Engineer: How does a nanobody grip a surface where acidic and basic side chains lie among hydrophobic ones? The target is human BTB/POZ domain-containing protein 19 (BTBD19).

Target sequence: MEPLGLVVHGKAEPFSAALRSLVNNPRYSDVCFVVGQERQEVFAHRCLLACRCNFFQRLLGTEPGPGVPSPVVLSTVPTEAFLAVLEFLYTNSVKLYRHSVLEVLTAAVEYGLEELRELCLQFVVKVLDVDLVCEALQVAVTFGLGQLQERCVAFIEAHSQEALRTRGFLELSAAALLPLLRSDKLCVDEAELVRAARSWARVGAAVLERPVAEVAAPVVKELRLALLAPAELSALEEQNRQEPLIPVEQIVEAWKCHALRRGDEARGAPCRRRRGTLPREHHRFLDLSFK

Starting nanobody: EVQLVESGGGLVQAGGSLRLFCAASGFTVSDDTMAWLRQAPGKRREWVAQIYARGSTDYVDSVKDRFTISRDNAKNTVSLQMNSLKPEDTAIYFCAKRGTDWPSGYKGYDHWGQGTQVTVSS

In silico complex, binder last:
């Protein structure tokens, strides 16, 4: 009755394999990248990059430059992650591995590849563990990935002592550390959390060549010093004299809680216990408002 | 200051075994993520195996169940036990340290060894 056009499809795998053969292949290539700290040359094809990715469309323009092409330097992306991005752009598929997925995710966000980003997020959540969680949290905070951030925080809450001892924890930004320090669900005692915060600040101080107190300033008010026993506060004052971490005013407020034998029923975080808070005798005065 | 030195490569017949070693100095191997990569003739350097600071491991599919990455914290070394070797495993094998940017968590590999040749004959 009506004339019909029919869409027909060839086999997907031979088509994908043909395009995969062009990944990092100088044959027909018209752009060269110098990628990562290893500064590896990666050959690519402008038409595939530009039609699949607005970032590359803008970066490369519509025509190759005149004369001998200059390489495009991408020093902040690891070569393996960049090649994974190219494979995805060329074939609409890529194998993800736990060792590299955060780097691929970072590239996907920076290059505006929404589908690859979502695929990477699903994979990160599936492979998340103590070794990766703090680095994943940092990525989530850096790029505003709220669902990943929530999953990382929840994982750290469930594995608090292990997570706080990782190199990834020591390398968190202040912005990434704040959600953890605000959590009532951490399974760690406040005395241990103060020590973890000092270790964190020491690493930042050494790297940034700044005083420990300056590095710690954005986060220290989230430490709940009123939960510490008087002997623990006294030890903290001595440590603070030798290596300042916490403003004296914050320590004074904790002593006021002890001296007045009061929690602030309307107050928020400073005297609220965490899941891992070990009991102390004075906590009976702080808990008057828990009902 | 950071140095990585590979050893243990050689010629082996298909089906054989080799154990590679990576001696590290200038840092503690148990504080960082360490990896083995390889570069076959005419190919790019590719990731083979990784050991995280807390001891978990990952492998590329083609070597899973045949290769084992491990470390000896007392000797500050990383090793790669390679069993059931195939001619396709012929490559220069590199030990590498994962890089990090403070405060971010990932940067790729920032230090490499010179590599050790593994040749698997048929």
């Amino acid at each position: 009755m009506e004339p019909l056009g029919l869409v027909v499809h060839g086999k997907a795998e031979p088509f994908s394999a043909a395009l995969r053969s062009l990944v990092n292949n100088p044959r027909y290539s018209d752009v060269c990248f110098v990628v990562g700290q290893e500064r590896q040359e990666v050959f690519a094809h402008r038409c595939l990059l530009a039609c699949r990715c607005n970032f590359f469309q803008r970066l490369l323009g519509t025509e190759p430059g005149p004369g001998v092409p200059s390489p495009v330097v991408l020093s902040t992306v690891p070569t393996e992650a960049f090649l994974a991005v190219l494979e995805f752009l060329y074939t609409n598929s890529v194998k993800l591995y736990r060792h590299s997925v955060l780097e691929v995710l970072t590239a996907a966000v920076e290059y505006g590849l929404e589908e690859l980003r979502e695929l990477c997020l699903q994979f990160v959540v599936k492979v998340l563990d103590v070794d990766l969680v703090c680095e994943a949290l940092q990525v989530a905070v850096t790029f505003g990935l709220g669902q990943l951030q929530e999953r990382c925080v929840a994982f750290i809450e469930a594995h608090s002592q292990e997570a706080l001892r990782t190199r990834g924890f020591l390398e968190l930004s202040a912005a990434a550390l704040l959600p953890l320090l605000r959590s009532d669900k951490l399974c760690v005692d406040e005395a241990e959390l103060v020590r973890a915060a000092r270790s964190w600040a020491r690493v930042g101080a050494a790297v940034l060549e700044r005083p420990v107190a300056e590095v710690a300033a954005p986060v220290v008010k989230e430490l709940r010093l009123a939960l510490l026993a008087p002997a623990e506060l006294s030890a903290l004052e001595e440590q603070n004299r030798q290596e300042p971490l916490i403003p004296v005013e914050q320590i004074v407020e904790a002593w006021k809680c002890h001296a007045l034998r009061r929690g602030d029923e309307a107050r928020g975080a400073p005297c609220r216990r965490r899941r891992g808070t070990l009991p102390r005798e004075h906590h009976r005065f702080l808990d008057l408002s828990f009902k | 200051e950071v140095q990585l030195v590979e050893s243990g490569g050689g010629l082996v017949q298909a089906g054989g075994s080799l154990r590679l070693f990576c001696a590290a100095s200038g840092f503690t191997v148990s504080d960082d993520t360490m990896a083995w990569l390889r570069q076959a003739p005419g190919k790019r350097r590719e990731w083979v195996a990784q050991i995280y600071a807390r001891g978990s491991t990952d492998y590329v599919d083609s070597v899973k169940d045949r290769f084992t990455i491990s470390r000896d914290n007392a000797k500050n070394t990383v090793s790669l036990q390679m069993n059931s070797l195939k001619p396709e495993d012929t490559a220069i094998y590199f030990c590498a340290k994962r890089g990090t940017d403070w405060p971010s968590g990932y940067k790729g590999y920032d230090h490499w060894g010179q590599g050790t040749q593994v040749t698997v004959s048929s």

Analyst: It has to pair charges and cover nonpolar surface without burying polar groups that lack partners. All structures and binding outcomes here are computational estimates, and none has been measured. Numbering runs sequentially along each chain, not by an antibody scheme. Each mutant is compared with its parent, the best design so far.

Engineer: Does T100Y in the binder improve binding?

Analyst: No, predicted binding is far worse. In the parent, this CDR3 threonine rests against target E171. With tyrosine, the complex has no reliable pose, so contacts cannot explain the loss.

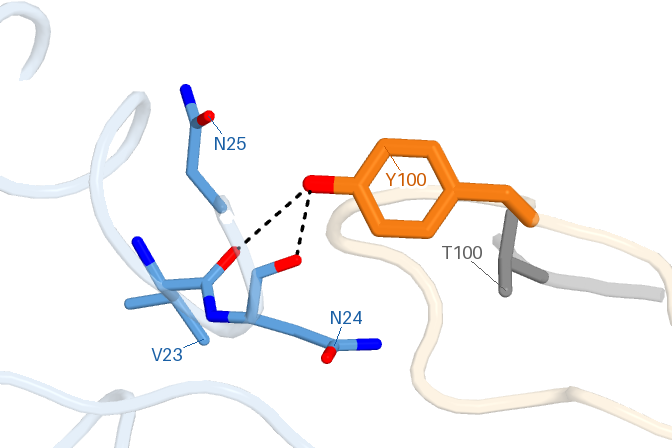
T100Y near target V23, N24 and N25, with the parent overlaid on the mutant's pose, the old side chain gray, the new one orange and target residues blue. Each close-up shows one of several predicted models, with close polar atoms joined by dashes; the discussion ignores those that don't recur across predictions.

Engineer: Does the R54E mutant bind more tightly than the parent?

Analyst: No, it is predicted to be far weaker. In CDR2, R54 lies against target V130 and D131 and forms a salt bridge with E162. Glutamate yields no dependable pose, perhaps because those target acids repel it.

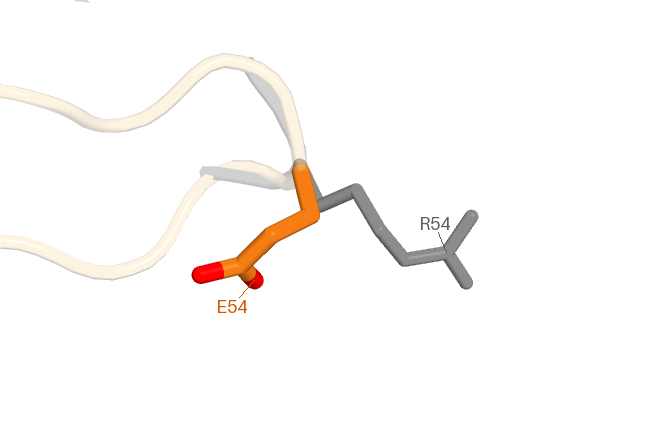
R54E, with the parent overlaid on the mutant's pose.

Engineer: True or false: R54Y+W102Y would cost some binding.

Analyst: True, the computed loss is large, and the binder's placement becomes uncertain. The arginine's salt bridge goes, as does a CDR3 tryptophan nestled against target E171, W200, V203, G204, V207 and L208. Either edit could be responsible.

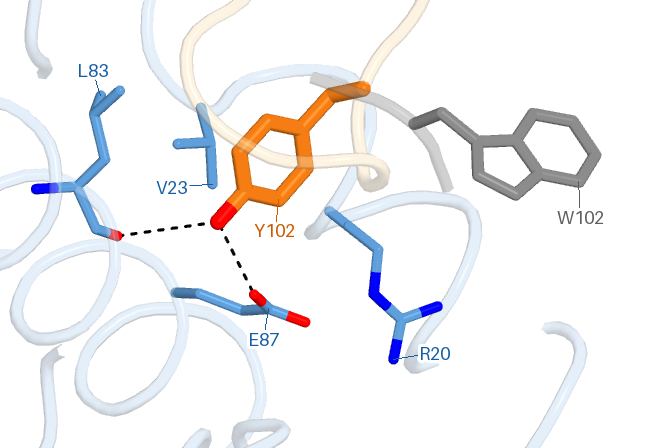
W102Y in overlay, with target R20, V23, L83 and E87.

Engineer: Does A53S+R54G improve binding?

Analyst: Yes, predicted binding improves, and this becomes the parent. Binder A53 has no steady contact, whereas serine grazes target D131 and R167. Glycine gives up the E162 salt bridge but keeps the backbone hydrogen bond to D131, and binder S56 adds its own. A more flexible CDR2 may settle better, though neither edit is isolated.

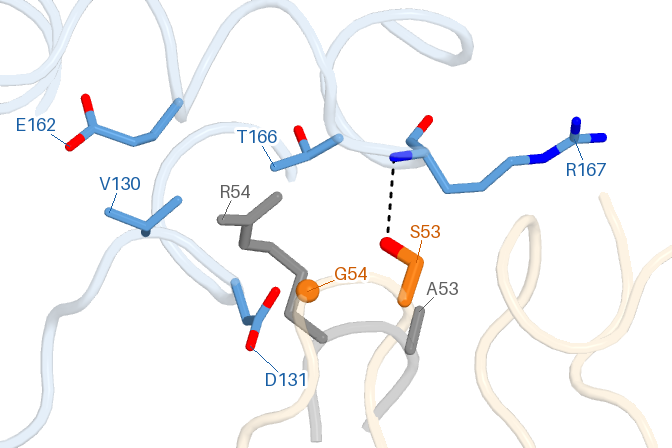
A53S+R54G with target V130, D131, E162, T166 and R167.

Engineer: Does Y52N+S53A bind more tightly than this parent?

Analyst: No, modelled binding is far weaker, with no trustworthy pose. Binder Y52 lies against target R98 and D131, a surface that asparagine may be too small to cover. Undoing the serine could also contribute.

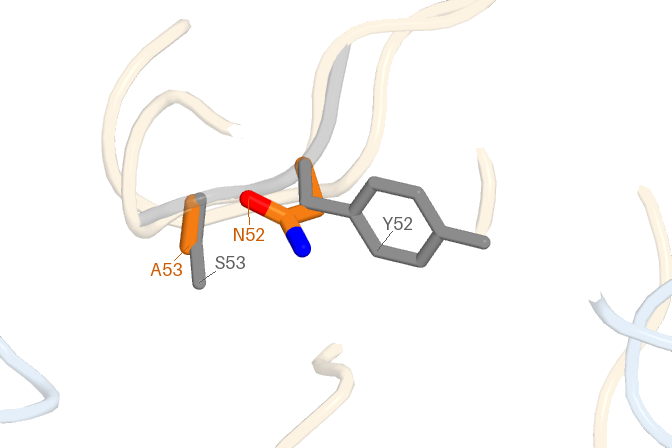
Y52N+S53A, with the parent overlaid on the mutant's pose.

Engineer: True or false: S53A+D58K would cost binding.

Analyst: True, a large loss is predicted, and no clear pose emerges. Binder D58 pairs with target R98 and hydrogen-bonds to the H99 backbone. Lysine would plausibly repel that arginine, but the serine is removed here too.

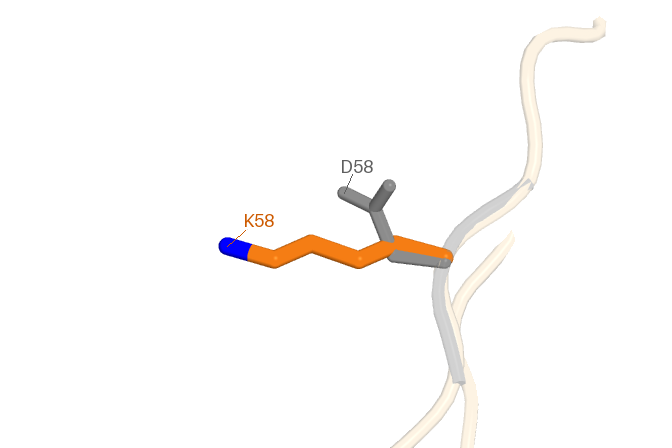
D58K, with the parent overlaid on the mutant's pose.

Engineer: Does T100E improve binding?

Analyst: No, computed binding is far worse, and the pose is unresolved. The threonine's neighbor is target E171, so repulsion between glutamates is a reasonable guess.

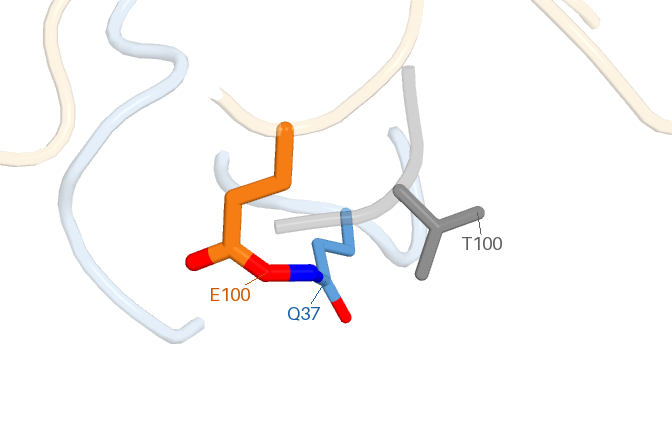
T100E in overlay, with target Q37.

Engineer: Does S53A+R98L bind more tightly than the parent?

Analyst: No, it is expected to be far weaker, with no reliable placement. The binder's own R98, in CDR3, forms salt bridges with target E103 and E135, which leucine cannot do. That may matter, although the loss of S53 again clouds the cause.

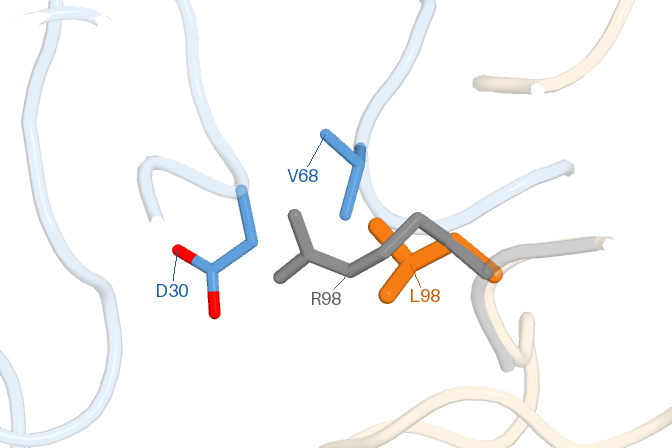
Binder R98L in overlay, with target D30 and V68.

Engineer: True or false: T100Y would cost binding now that the parent carries A53S+R54G.

Analyst: False; it gains predicted binding and is carried forward. Threonine meets only target E171, while the larger ring also reaches R167 and V203. The same edit fares badly in the starting design, so its value appears to depend on CDR2.

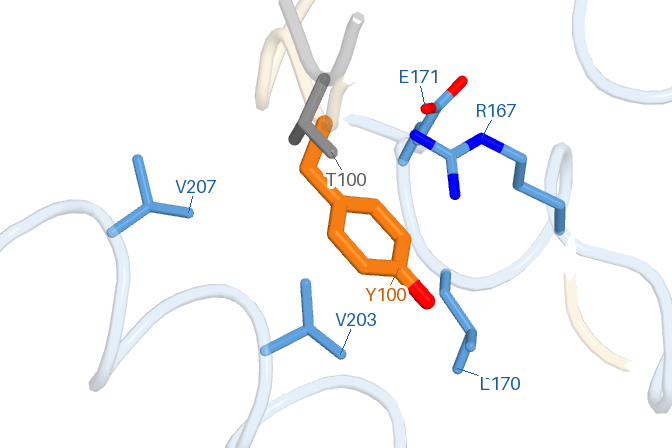
T100Y with target R167, L170, E171, V203 and V207.

Engineer: Does T33Y improve binding?

Analyst: Yes, slightly in the prediction, and it is kept. This CDR1 threonine has no steady partner. Tyrosine lies against target E135 and R167 and hydrogen-bonds to E135, suggesting that a longer side chain with a polar tip suits this charged patch.

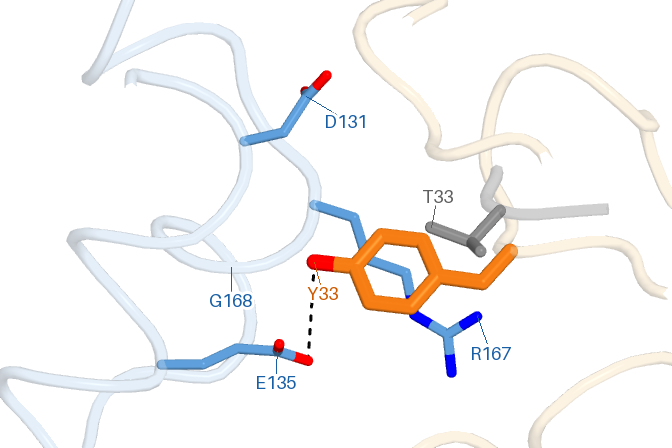
T33Y with target D131, E135, R167 and G168.

Engineer: Does G108M bind more tightly than the parent?

Analyst: No, modelled binding is essentially unchanged, so the parent stays. The CDR3 glycine brushes target P78, and methionine only skims Q37, S75 and T76. Binder R45 gains a salt bridge with target E38, but hydrogen bonds lost elsewhere may offset it.

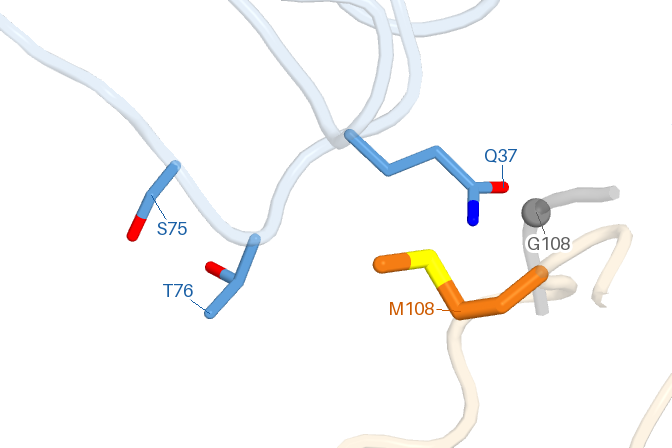
G108M with target Q37, S75 and T76.

Engineer: True or false: W102N would cost binding.

Analyst: True, predicted binding falls sharply, leaving no credible pose. In this parent, W102 sits against target E171, W200, G204, V207, L208 and V215, and hydrogen-bonds to the L170 and L172 backbones. Small, polar asparagine probably cannot cover such a hydrophobic patch.

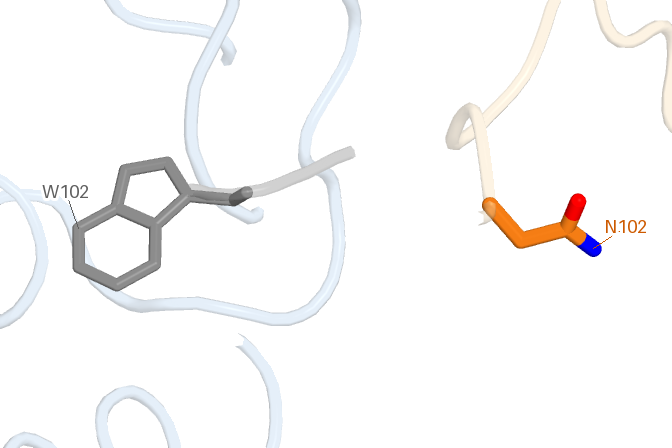
W102N, with the parent overlaid on the mutant's pose.

Engineer: Does G108Y improve binding?

Analyst: No, it is computed to be roughly neutral and is not kept. Unlike glycine, tyrosine spreads over target Q37, T76, V77 and P78, hydrogen-bonding to the T76 and V77 backbones. However, binder P103 and S104 lose contacts, so the loop may simply trade one grip for another.

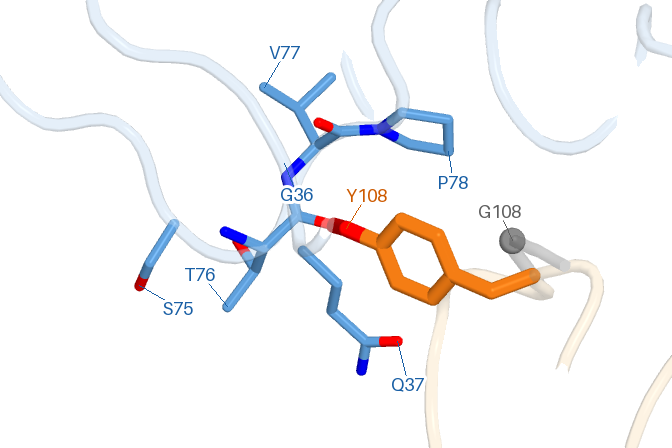
G108Y with target Q37, T76, V77 and P78.

Engineer: Does G108V bind more tightly than the parent?

Analyst: Yes, it is predicted to bind more tightly and becomes the parent. Valine merely grazes target Q37, which explains little. Elsewhere, binder D101 gains a hydrogen bond to Q37 and binder S104 meets target T76, while backbone bonds to target R167 disappear. The branched side chain may favor a different CDR3 shape.

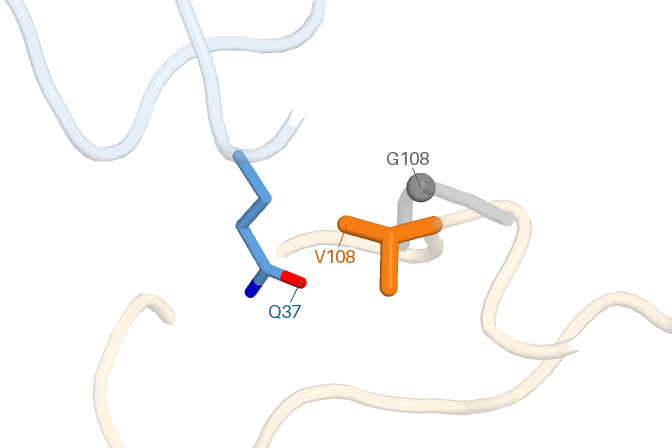
G108V with target Q37.

Engineer: True or false: Q50L+K107Y would cost binding.

Analyst: True, modelled binding weakens. In CDR2, leucine touches target H99 as glutamine does. In CDR3, tyrosine stays against target E103 and E135 but lacks lysine's salt bridges to E135 and E171. The missing charge is a likely cause, though the edits are not separated.

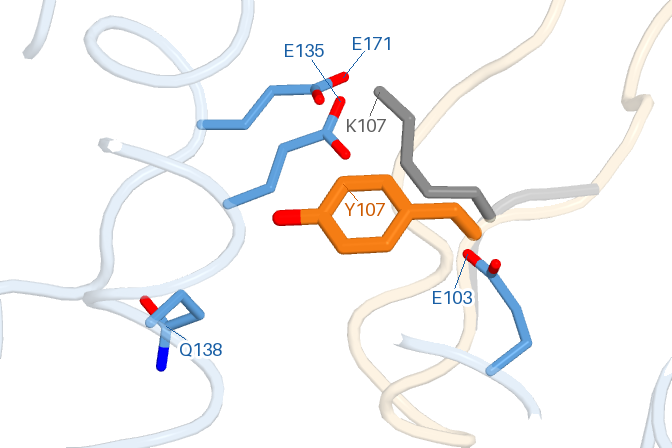
K107Y with target E103, E135, Q138 and E171.

Engineer: Does S56R improve binding?

Analyst: No, predicted binding is far worse. Binder S56 hydrogen-bonds to target R98 and D131. Arginine gains salt bridges with target D129 and D131, but sits close to the positive R98, and the pose shifts. Binder Y33 loses target E135, and binder W47 loses target Y97. Bulk and repulsion seem to outweigh the new pairings.

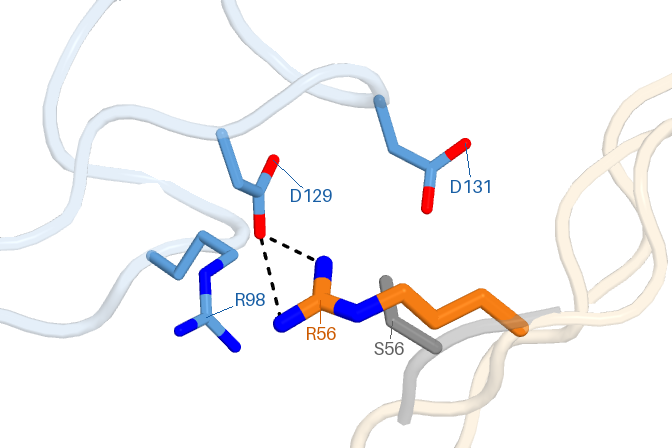
S56R with target R98, D129 and D131.

Engineer: Does D58Q+Y100H bind more tightly than the parent?

Analyst: No, computed binding is far weaker, and the pose is uncertain. Glutamine lacks the charge that pairs binder D58 with target R98, and histidine replaces the tyrosine resting on target E171. Either could matter.

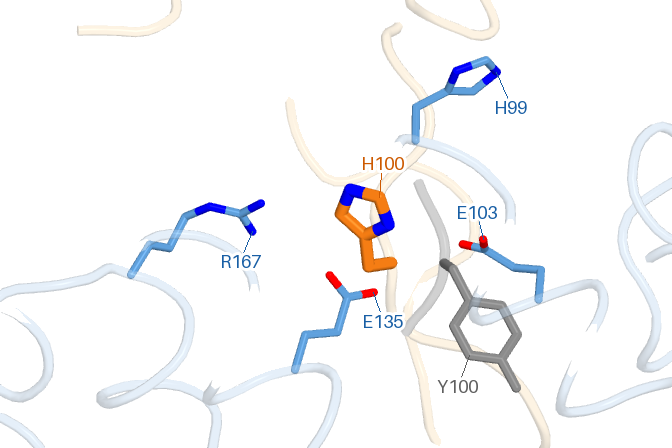
Y100H in overlay, with target H99, E103, E135 and R167.

Engineer: True or false: S104L+K107H would cost binding.

Analyst: True, the expected loss is large. Leucine gives up serine's contact with target T76. Histidine makes hydrogen bonds to target E135 and E171 where lysine makes salt bridges. A mostly neutral ring may suit these acids poorly, but the leucine could share the blame.

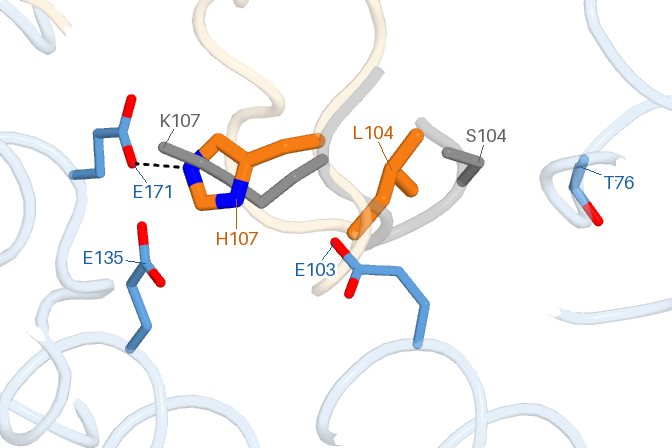
S104L+K107H with target T76, E103, E135 and E171.

Engineer: Does Q50F+K107R improve binding?

Analyst: Yes, a slight gain is predicted, and both edits stay. Phenylalanine keeps the contact with target H99. Arginine forms salt bridges with target E103 and E135, in place of lysine's with E135 and E171, while binder R98 switches from E103 to E135. Keeping the positive charge probably helps, but neither edit can take sole credit.

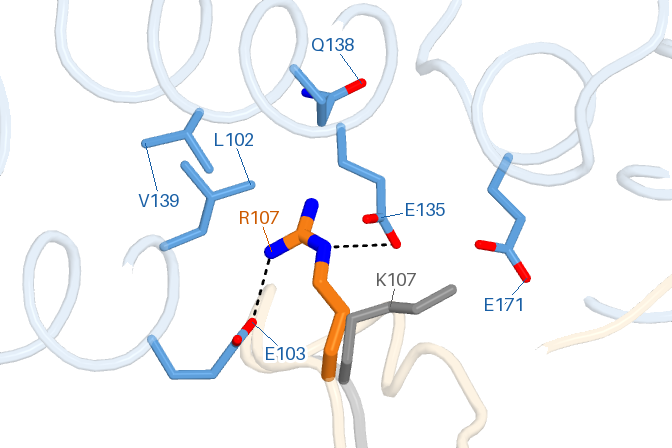
K107R with target L102, E103, E135, Q138, V139 and E171.

Engineer: Which design comes out best overall?

Analyst: That mutant, which carries T33Y+Q50F+A53S+R54G+T100Y+K107R+G108V. It is predicted to bind far better than the start, and its interface is modelled with confidence.

Its sequence: EVQLVESGGGLVQAGGSLRLFCAASGFTVSDDYMAWLRQAPGKRREWVAFIYSGGSTDYVDSVKDRFTISRDNAKNTVSLQMNSLKPEDTAIYFCAKRGYDWPSGYRVYDHWGQGTQVTVSS

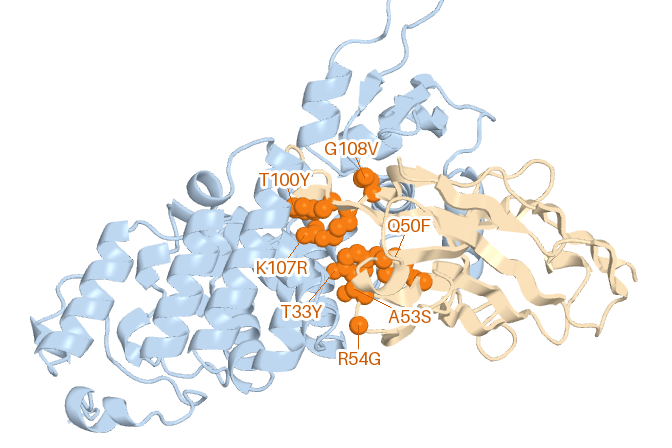
The whole final complex, with the target pale blue, the binder pale orange and side chains that differ from the start as orange spheres.

Engineer: So what does this target want from a binder?

Analyst: In CDR3, the predictions favor positive side chains at 98 and 107, facing target E103 and E135, and tryptophan at 102, against target E171 and V207. They favor valine at 108, and tyrosine at 100 once S53 and G54 are present. In CDR1, tyrosine at 33 adds a little.

Around target R98, H99 and D131, they favor a CDR2 with aromatics at 50 and 52, small residues at 53, 54 and 56, and aspartate at 58. Among these CDR2 positions only 56 is varied alone, and the evidence for binder 98 and 107 also comes from paired edits.

They argue against glutamate at binder 54 or 100, arginine at 56, a small polar residue at 102, and giving up the charge at 58, 98 or 107. Extra contacts at one position need not improve predicted binding when others are lost elsewhere.